Substitutions in a minibinder against ribosome-binding factor A

The target is ribosome-binding factor A from Spirochaetota.

Target sequence: MKRVESLIREQVSFLIMNREIKDPRINSLLSITIVKVSNDLASAKLYVSGLEGEAKLKKSVDAMNHAAGFIQNRIGRQMKMRLTPKLHFYPDTSVRDGIMLNQKIDSLLHDKSKESES

Starting binder sequence: MSKKEKDQILLKKLKKIYLKDVKKAKKIVKKWKKLYGSPDNENAFESMFEVLDLVAKSFREAKNLKEIEGINKFFNTAVRQFKAVALLYKRLQQ

The two are predicted to dock like this:
Amino acid sequence: MKRVESLIREQVSFLIMNREIKDPRINSLLSITIVKVSNDLASAKLYVSGLEGEAKLKKSVDAMNHAAGFIQNRIGRQMKMRLTPKLHFYPDTSVRDGIMLNQKIDSLLHDKSKESES
Amino acid sequence: MSKKEKDQILLKKLKKIYLKDVKKAKKIVKKWKKLYGSPDNENAFESMFEVLDLVAKSFREAKNLKEIEGINKFFNTAVRQFKAVALLYKRLQQ
């Protein structure tokens, strides 16, 4: 399971980074964060993050889903898989989660700064 | 020292750390390009350098802790993606 997820992540990441997907909404600022393959290997969920804002990320995710058949075909040929999962792309909400984590880090730093008087 | 002053001190420290991390990542990508580069993957390595340059610019321009930690999260995710692509090409050479 994890081996297939890693191979899919590698192949899709390469297609993005090497500019193999011809859609202007897809660029190298997109990263695949998580790949979850179904138990029967029939489908895979791929979570996408980007440096740009949520609106642009949603457009990029729409573009990735529009290209999903092309991507599936390319990774199936490259991986020489007998069965290649159908790909579904979702926005990674970790930007919001990252903001929450940063707030937790700030809280920890304030705890340490109790020693330095405030 | 006020909260604002403590935050600015921390911001400056994080910029230093993260910009050094970007320099380290650039050195690693240069090594990967030397080892695994070919006409078939030239765009991928160019993309890696372009992303790292943009990340460095974003770190320098960050104005608060929320921005810099968001940029760092993206940077770490991008580096994991670079490693995935480099590993693919390492295997293709064998």

All structures and effects on binding described here are computed, not measured.

What happens on changing the binder's alanine 44 to glutamine? In helix 2, Ala44 rests against the target's Phe14, Met17 and Asn18, with a backbone hydrogen bond to Asn18. The substitution is predicted to be severely damaging. The mutant has no reliable placement on the target, which suggests that the longer side chain does not fit.

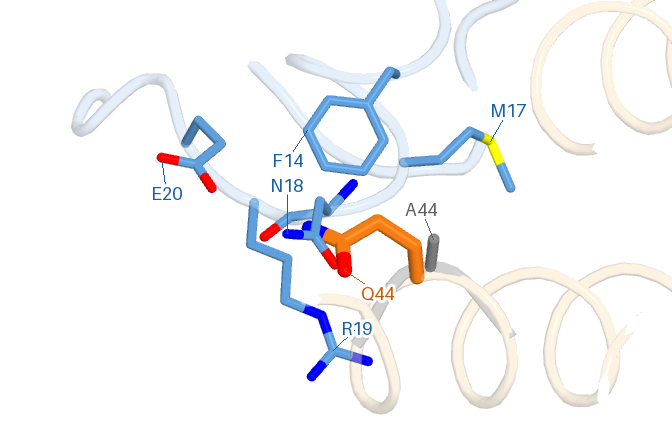
Alanine 44 to glutamine, overlaid on the starting pose, with the old side chain gray, the new one orange and target residues, including Phe14, Met17 and Asn18, blue. Only one of the repeated predictions is pictured each time, with dashes for its possible hydrogen bonds; some don't hold up in repeat predictions, and the text doesn't count them.

How does glutamine 81 to asparagine fare? From helix 3, Gln81 touches target Ser13, Met17 and Ser31, and hydrogen-bonds to Ser13 and the backbones of Leu30 and Ile32. This mutant is expected to be a much stronger binder and becomes the parent, the design on which further substitutions are made. Asn81 retains the Ser13 contact and the Ile32 bond, and adds a hydrogen bond to target Arg9. The shorter amide probably suits the spacing of these polar partners better.

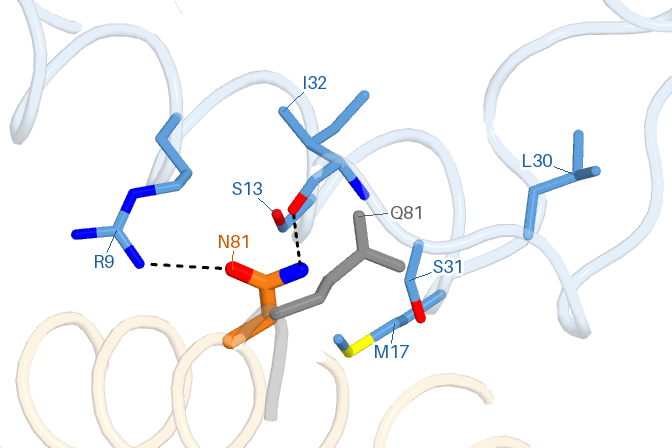
Glutamine 81 to asparagine, near target Arg9, Ser13 and Ile32.

What follows from pairing lysine 3 to leucine with asparagine 81 to glycine? Lys3, in helix 1, has no lasting target contact, while Asn81 bonds to target Arg9 and Ile32. By the model, the mutant is far less likely to bind. Leu3 also lacks a partner, and Gly81 only grazes the target. Loss of the amide is a likely cause, and glycine may loosen the helix, though neither substitution is tested alone.

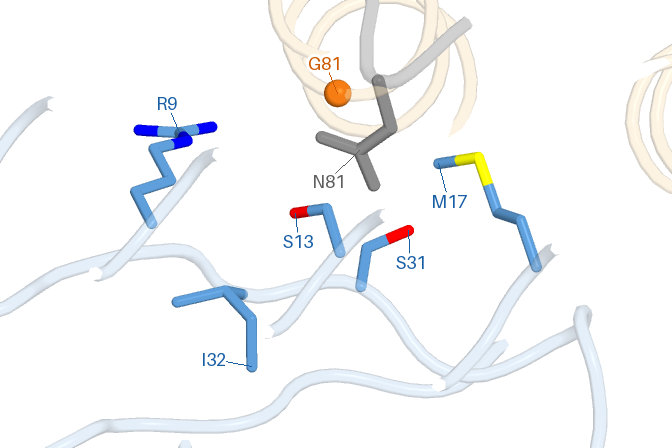
Asparagine 81 to glycine, with target Arg9, Ser13 and Met17.

And asparagine 81 to tryptophan with phenylalanine 82 to arginine? Next to the hydrogen-bonding Asn81, Phe82 lies against target Met17. The pair is expected to hurt badly, and no dependable bound arrangement emerges. Tryptophan may crowd a polar site, or arginine may bring charge into a hydrophobic contact; the effects cannot be separated.

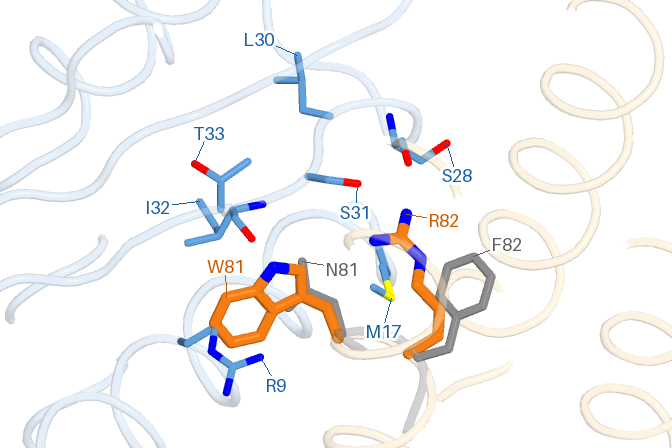
Asparagine 81 to tryptophan and phenylalanine 82 to arginine, overlaid on the parent's pose near target Arg9, Met17 and Ile32.

What does alanine 44 to arginine do? In this parent, Ala44 touches target Met17 and Asn18 and keeps its backbone bond to Asn18. A far weaker binder is expected. Like the glutamine mutant, it cannot be placed with confidence. Both a neutral and a charged long side chain fare poorly, pointing to a lack of room.

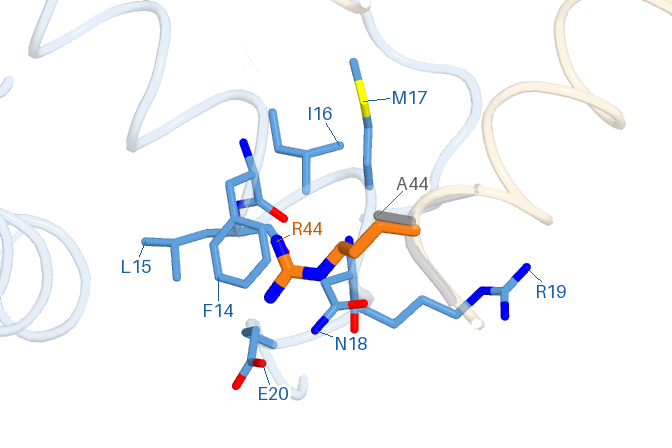
Alanine 44 to arginine, overlaid on the parent's pose near target Phe14, Met17 and Asn18.

How does helix 2 respond to glutamate 46 to histidine plus leucine 54 to proline? Glu46 forms a salt bridge with target Arg19, and Leu54 leans on target Leu29 and Leu51. The combination is predicted to be tolerated, and the parent stays. His46 has no steady partner, while Pro54 still meets Leu29. Proline usually strains a helix, but added contacts from the binder's Val51, Phe74 and Thr77 may compensate.

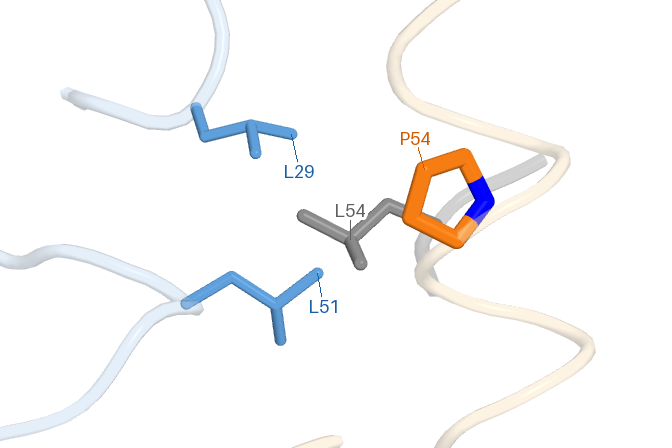
Leucine 54 to proline, beside target Leu29 and Leu51.

What is the effect of serine 47 to tyrosine? Ser47, in helix 2, touches target Met17 and hydrogen-bonds to its backbone, as well as to Arg19 and Ser28. The model finds the mutant about as likely to bind, so serine stays. The ring spreads over target Ile16, Met17, Arg19 and Leu29, and Tyr47 bonds to the backbone of Leu30. Broader packing seems to balance the lost hydrogen bonds.

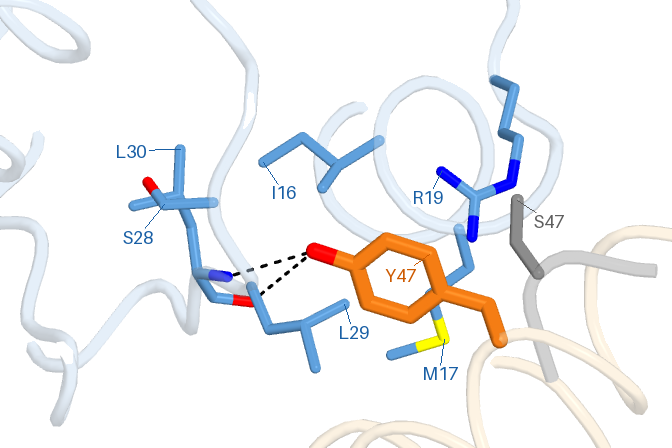
Serine 47 to tyrosine, among target Ile16, Met17, Arg19 and Leu30.

Does glutamate 46 to glutamine matter, given the salt bridge from Glu46 to target Arg19? It is predicted to make little difference and is not kept. Gln46 hardly reaches Arg19, and the binder's Asn43 loses its hydrogen bond to that residue. The charge may be dispensable because the binder's Glu50 also pairs with Arg19.

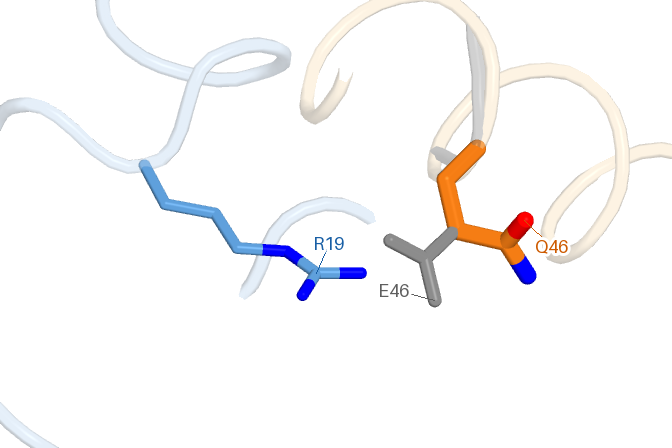
Glutamate 46 to glutamine, with target Arg19.

What about leucine 88 to isoleucine, where helix 3 meets target Glu10 and Phe14? The substitution is expected neither to help nor to hurt, and leucine remains. Ile88 touches the same residues, as seems reasonable for a hydrophobic side chain of equal size.

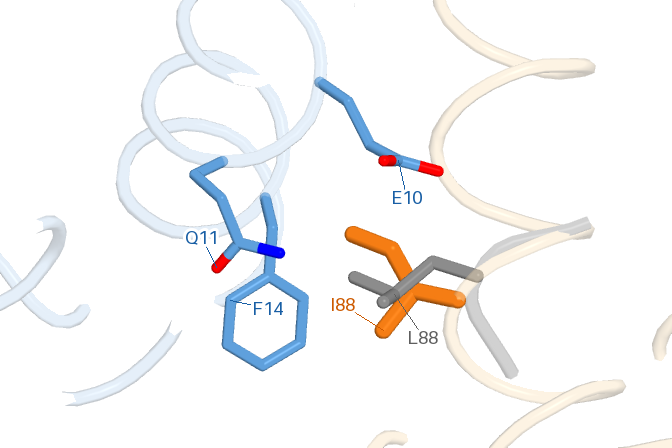
Leucine 88 to isoleucine, near target Glu10, Gln11 and Phe14.

How does leucine 88 to asparagine compare, at the same contact with target Glu10 and Phe14? It too is predicted to be tolerated, without displacing the parent. Asn88 gives up Phe14 but stays against Glu10 and hydrogen-bonds to it. This position apparently accepts either hydrophobic packing or a polar interaction.

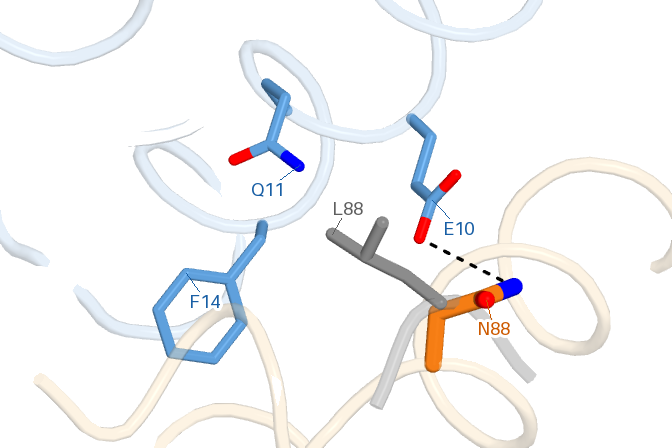
Leucine 88 to asparagine, near target Glu10, Gln11 and Phe14.

What comes of asparagine 81 to serine? Asn81 sits against target Ser13 and bonds to Arg9 and the Ile32 backbone. The mutant is expected to be a weaker binder and is set aside. Ser81 only brushes these residues, so although it is polar, it is probably too short to make the amide's hydrogen bonds.

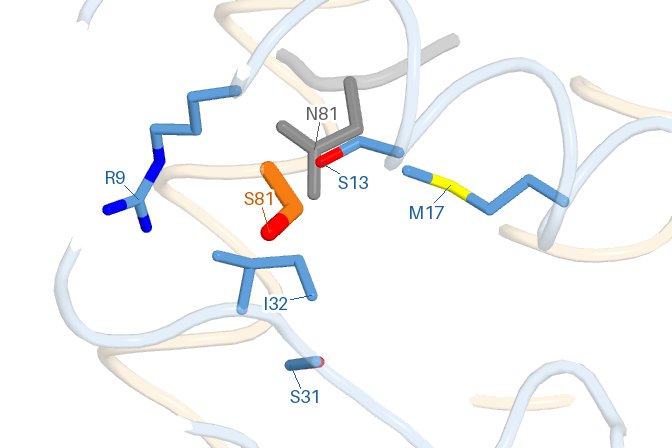
Asparagine 81 to serine, with target Arg9, Ser13 and Ile32.

What happens with tyrosine 89 to leucine? Tyr89, late in helix 3, rests on target Phe14. The substitution is predicted to be advantageous, and this mutant becomes the parent. Leu89 still meets Phe14, which the binder's loop residue Asn41 now touches too, while Asn81 eases away from target Ser13. The smaller side chain may let the binder settle more closely around the target's ring.

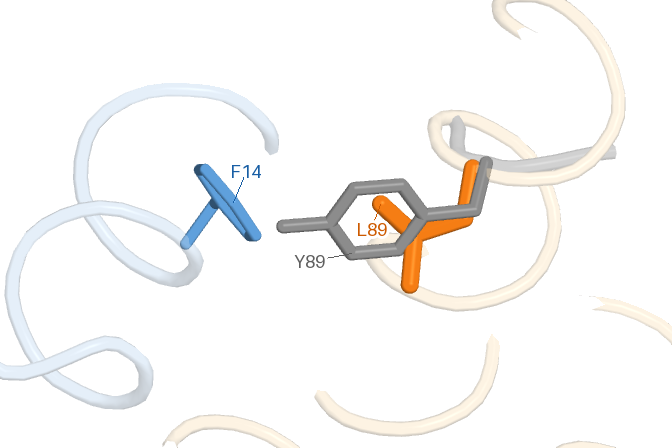
Tyrosine 89 to leucine, against target Phe14.

Does leucine 10 to tyrosine alter the prediction? Leu10 lies in helix 1, without steady target contact. The mutant is about as likely to bind, by the model, and is not kept. The binder's Ser47 gains a hydrogen bond to target Arg19, but Tyr10 stays off the interface, which probably explains the indifference.

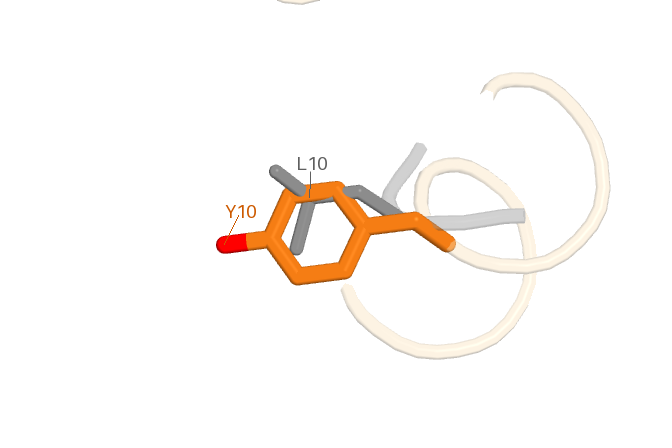
Leucine 10 to tyrosine, with no target residue close enough to show.

What of leucine 65 to phenylalanine, at a helix 3 position with no persistent target partner? The predicted effect is neutral, leaving the parent in place. Phe65 finds no partner either, so its ring presumably adds nothing to the interface.

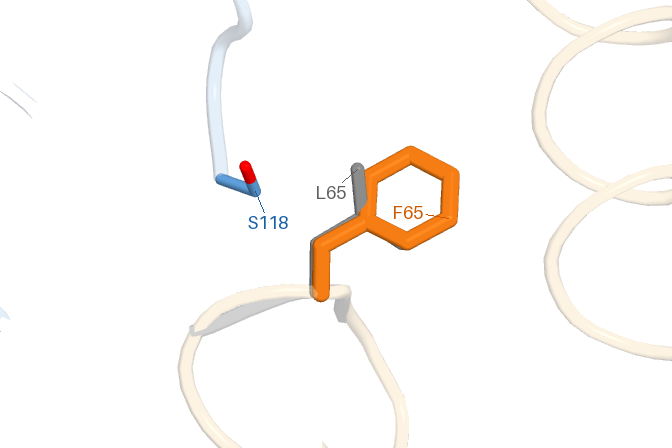
Leucine 65 to phenylalanine, with target Ser118.

How does glycine 70 to arginine fare, where helix 3 just skims target Val95? It is predicted to be tolerated but is not carried forward. Arg70 only grazes target Leu51. The binder's Lys73 gains a salt bridge to target Asp97, while its Asn43 and Ser47 lose hydrogen bonds to target Asn18 and Ser28, respectively. These shifts may cancel.

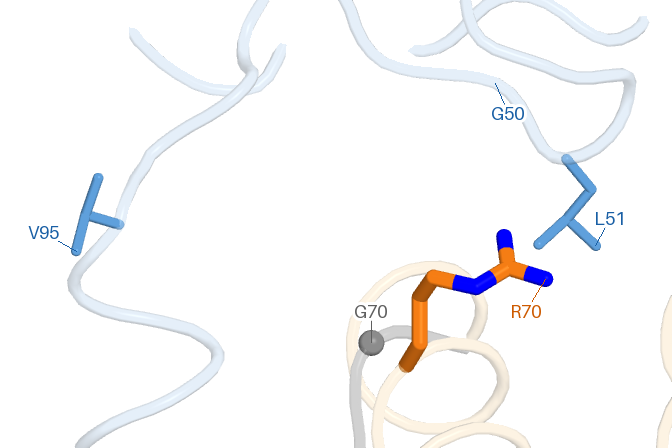
Glycine 70 to arginine, near target Gly50, Leu51 and Val95.

What results from leucine 54 to alanine together with asparagine 76 to lysine? Leu54 now touches target Leu51 and Glu52, whereas Asn76, in helix 3, has no steady target contact. The pair is expected to help, and both substitutions pass into the parent. Ala54 scarcely meets the target, and Lys76 has no lasting partner there. The binder's Val51 and Phe74 gain contacts with target Ser28 and Leu29, respectively, and its Ser47 trades a hydrogen bond to Ser28 for one to Arg19. Closer seating or steadier helices could be responsible, but neither substitution can be credited alone.

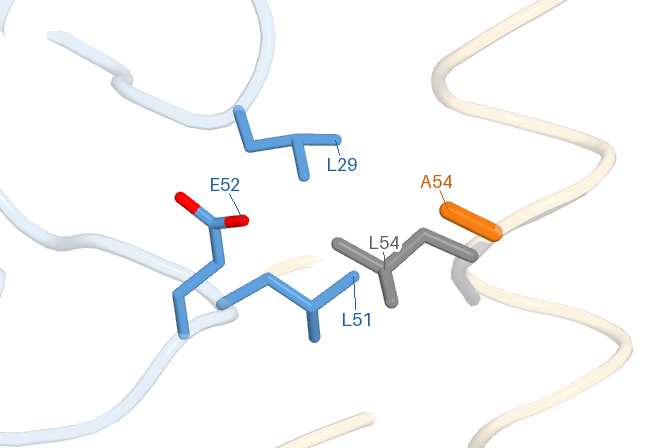
Leucine 54 to alanine, beside target Leu29, Leu51 and Glu52.

And leucine 10 to tryptophan with asparagine 41 to alanine? Leu10 is off the interface, while Asn41 reaches from its loop to target Phe14. Predicted binding is essentially unchanged, so the parent stands. Trp10 makes no steady contact and Ala41 barely reaches target Phe14 and Asn18, suggesting that the Asn41 contact is not essential.

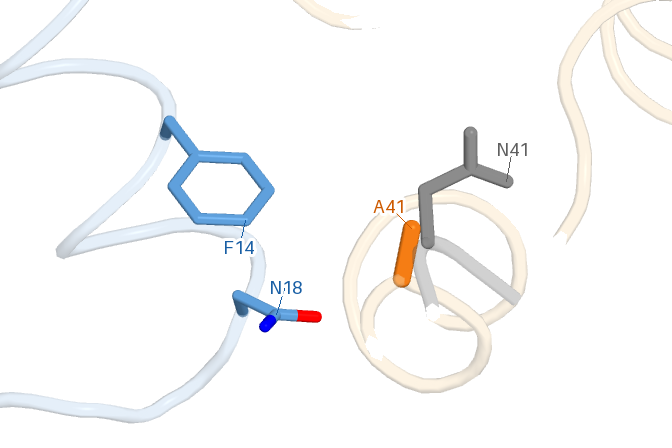
Asparagine 41 to alanine, near target Phe14 and Asn18.

The best design overall combines leucine 54 to alanine, asparagine 76 to lysine, glutamine 81 to asparagine and tyrosine 89 to leucine. Its interface is modelled with confidence, and it is expected to be a far stronger binder than the starting design.

Its sequence: MSKKEKDQILLKKLKKIYLKDVKKAKKIVKKWKKLYGSPDNENAFESMFEVLDAVAKSFREAKNLKEIEGINKFFKTAVRNFKAVALLLKRLQQ

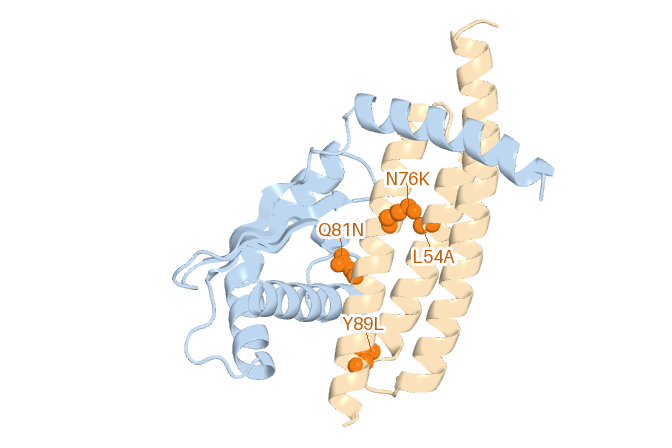
The whole complex, with the target pale blue, the binder pale orange and side chains that differ from the start as orange spheres.

The predictions favor a binder whose helices 2 and 3 cover the target's Phe14 and Met17 with hydrophobic residues, here Ala44, Met48, Phe82, Val85 and Leu89, while the binder's Phe74 lies against target Leu29 and Leu51. The clearest preferences are a small side chain at binder position 44 and asparagine at 81, whose amide links target Arg9 and the Ile32 backbone. Leucine is preferred to tyrosine at 89, and Ala54 and Lys76 are favored as a pair.

Salt bridges join the binder's Glu46 and Glu50 to target Arg19, and its Arg91 to target Glu10, though the charge at 46 appears optional. Binder positions 47 and 88 accept different chemistries, and larger residues at 10, 65 and 70 bring no predicted gain. The predictions argue against long side chains at 44, against glutamine or serine at 81, and, on evidence from double mutants only, against glycine or tryptophan at 81 and arginine at 82.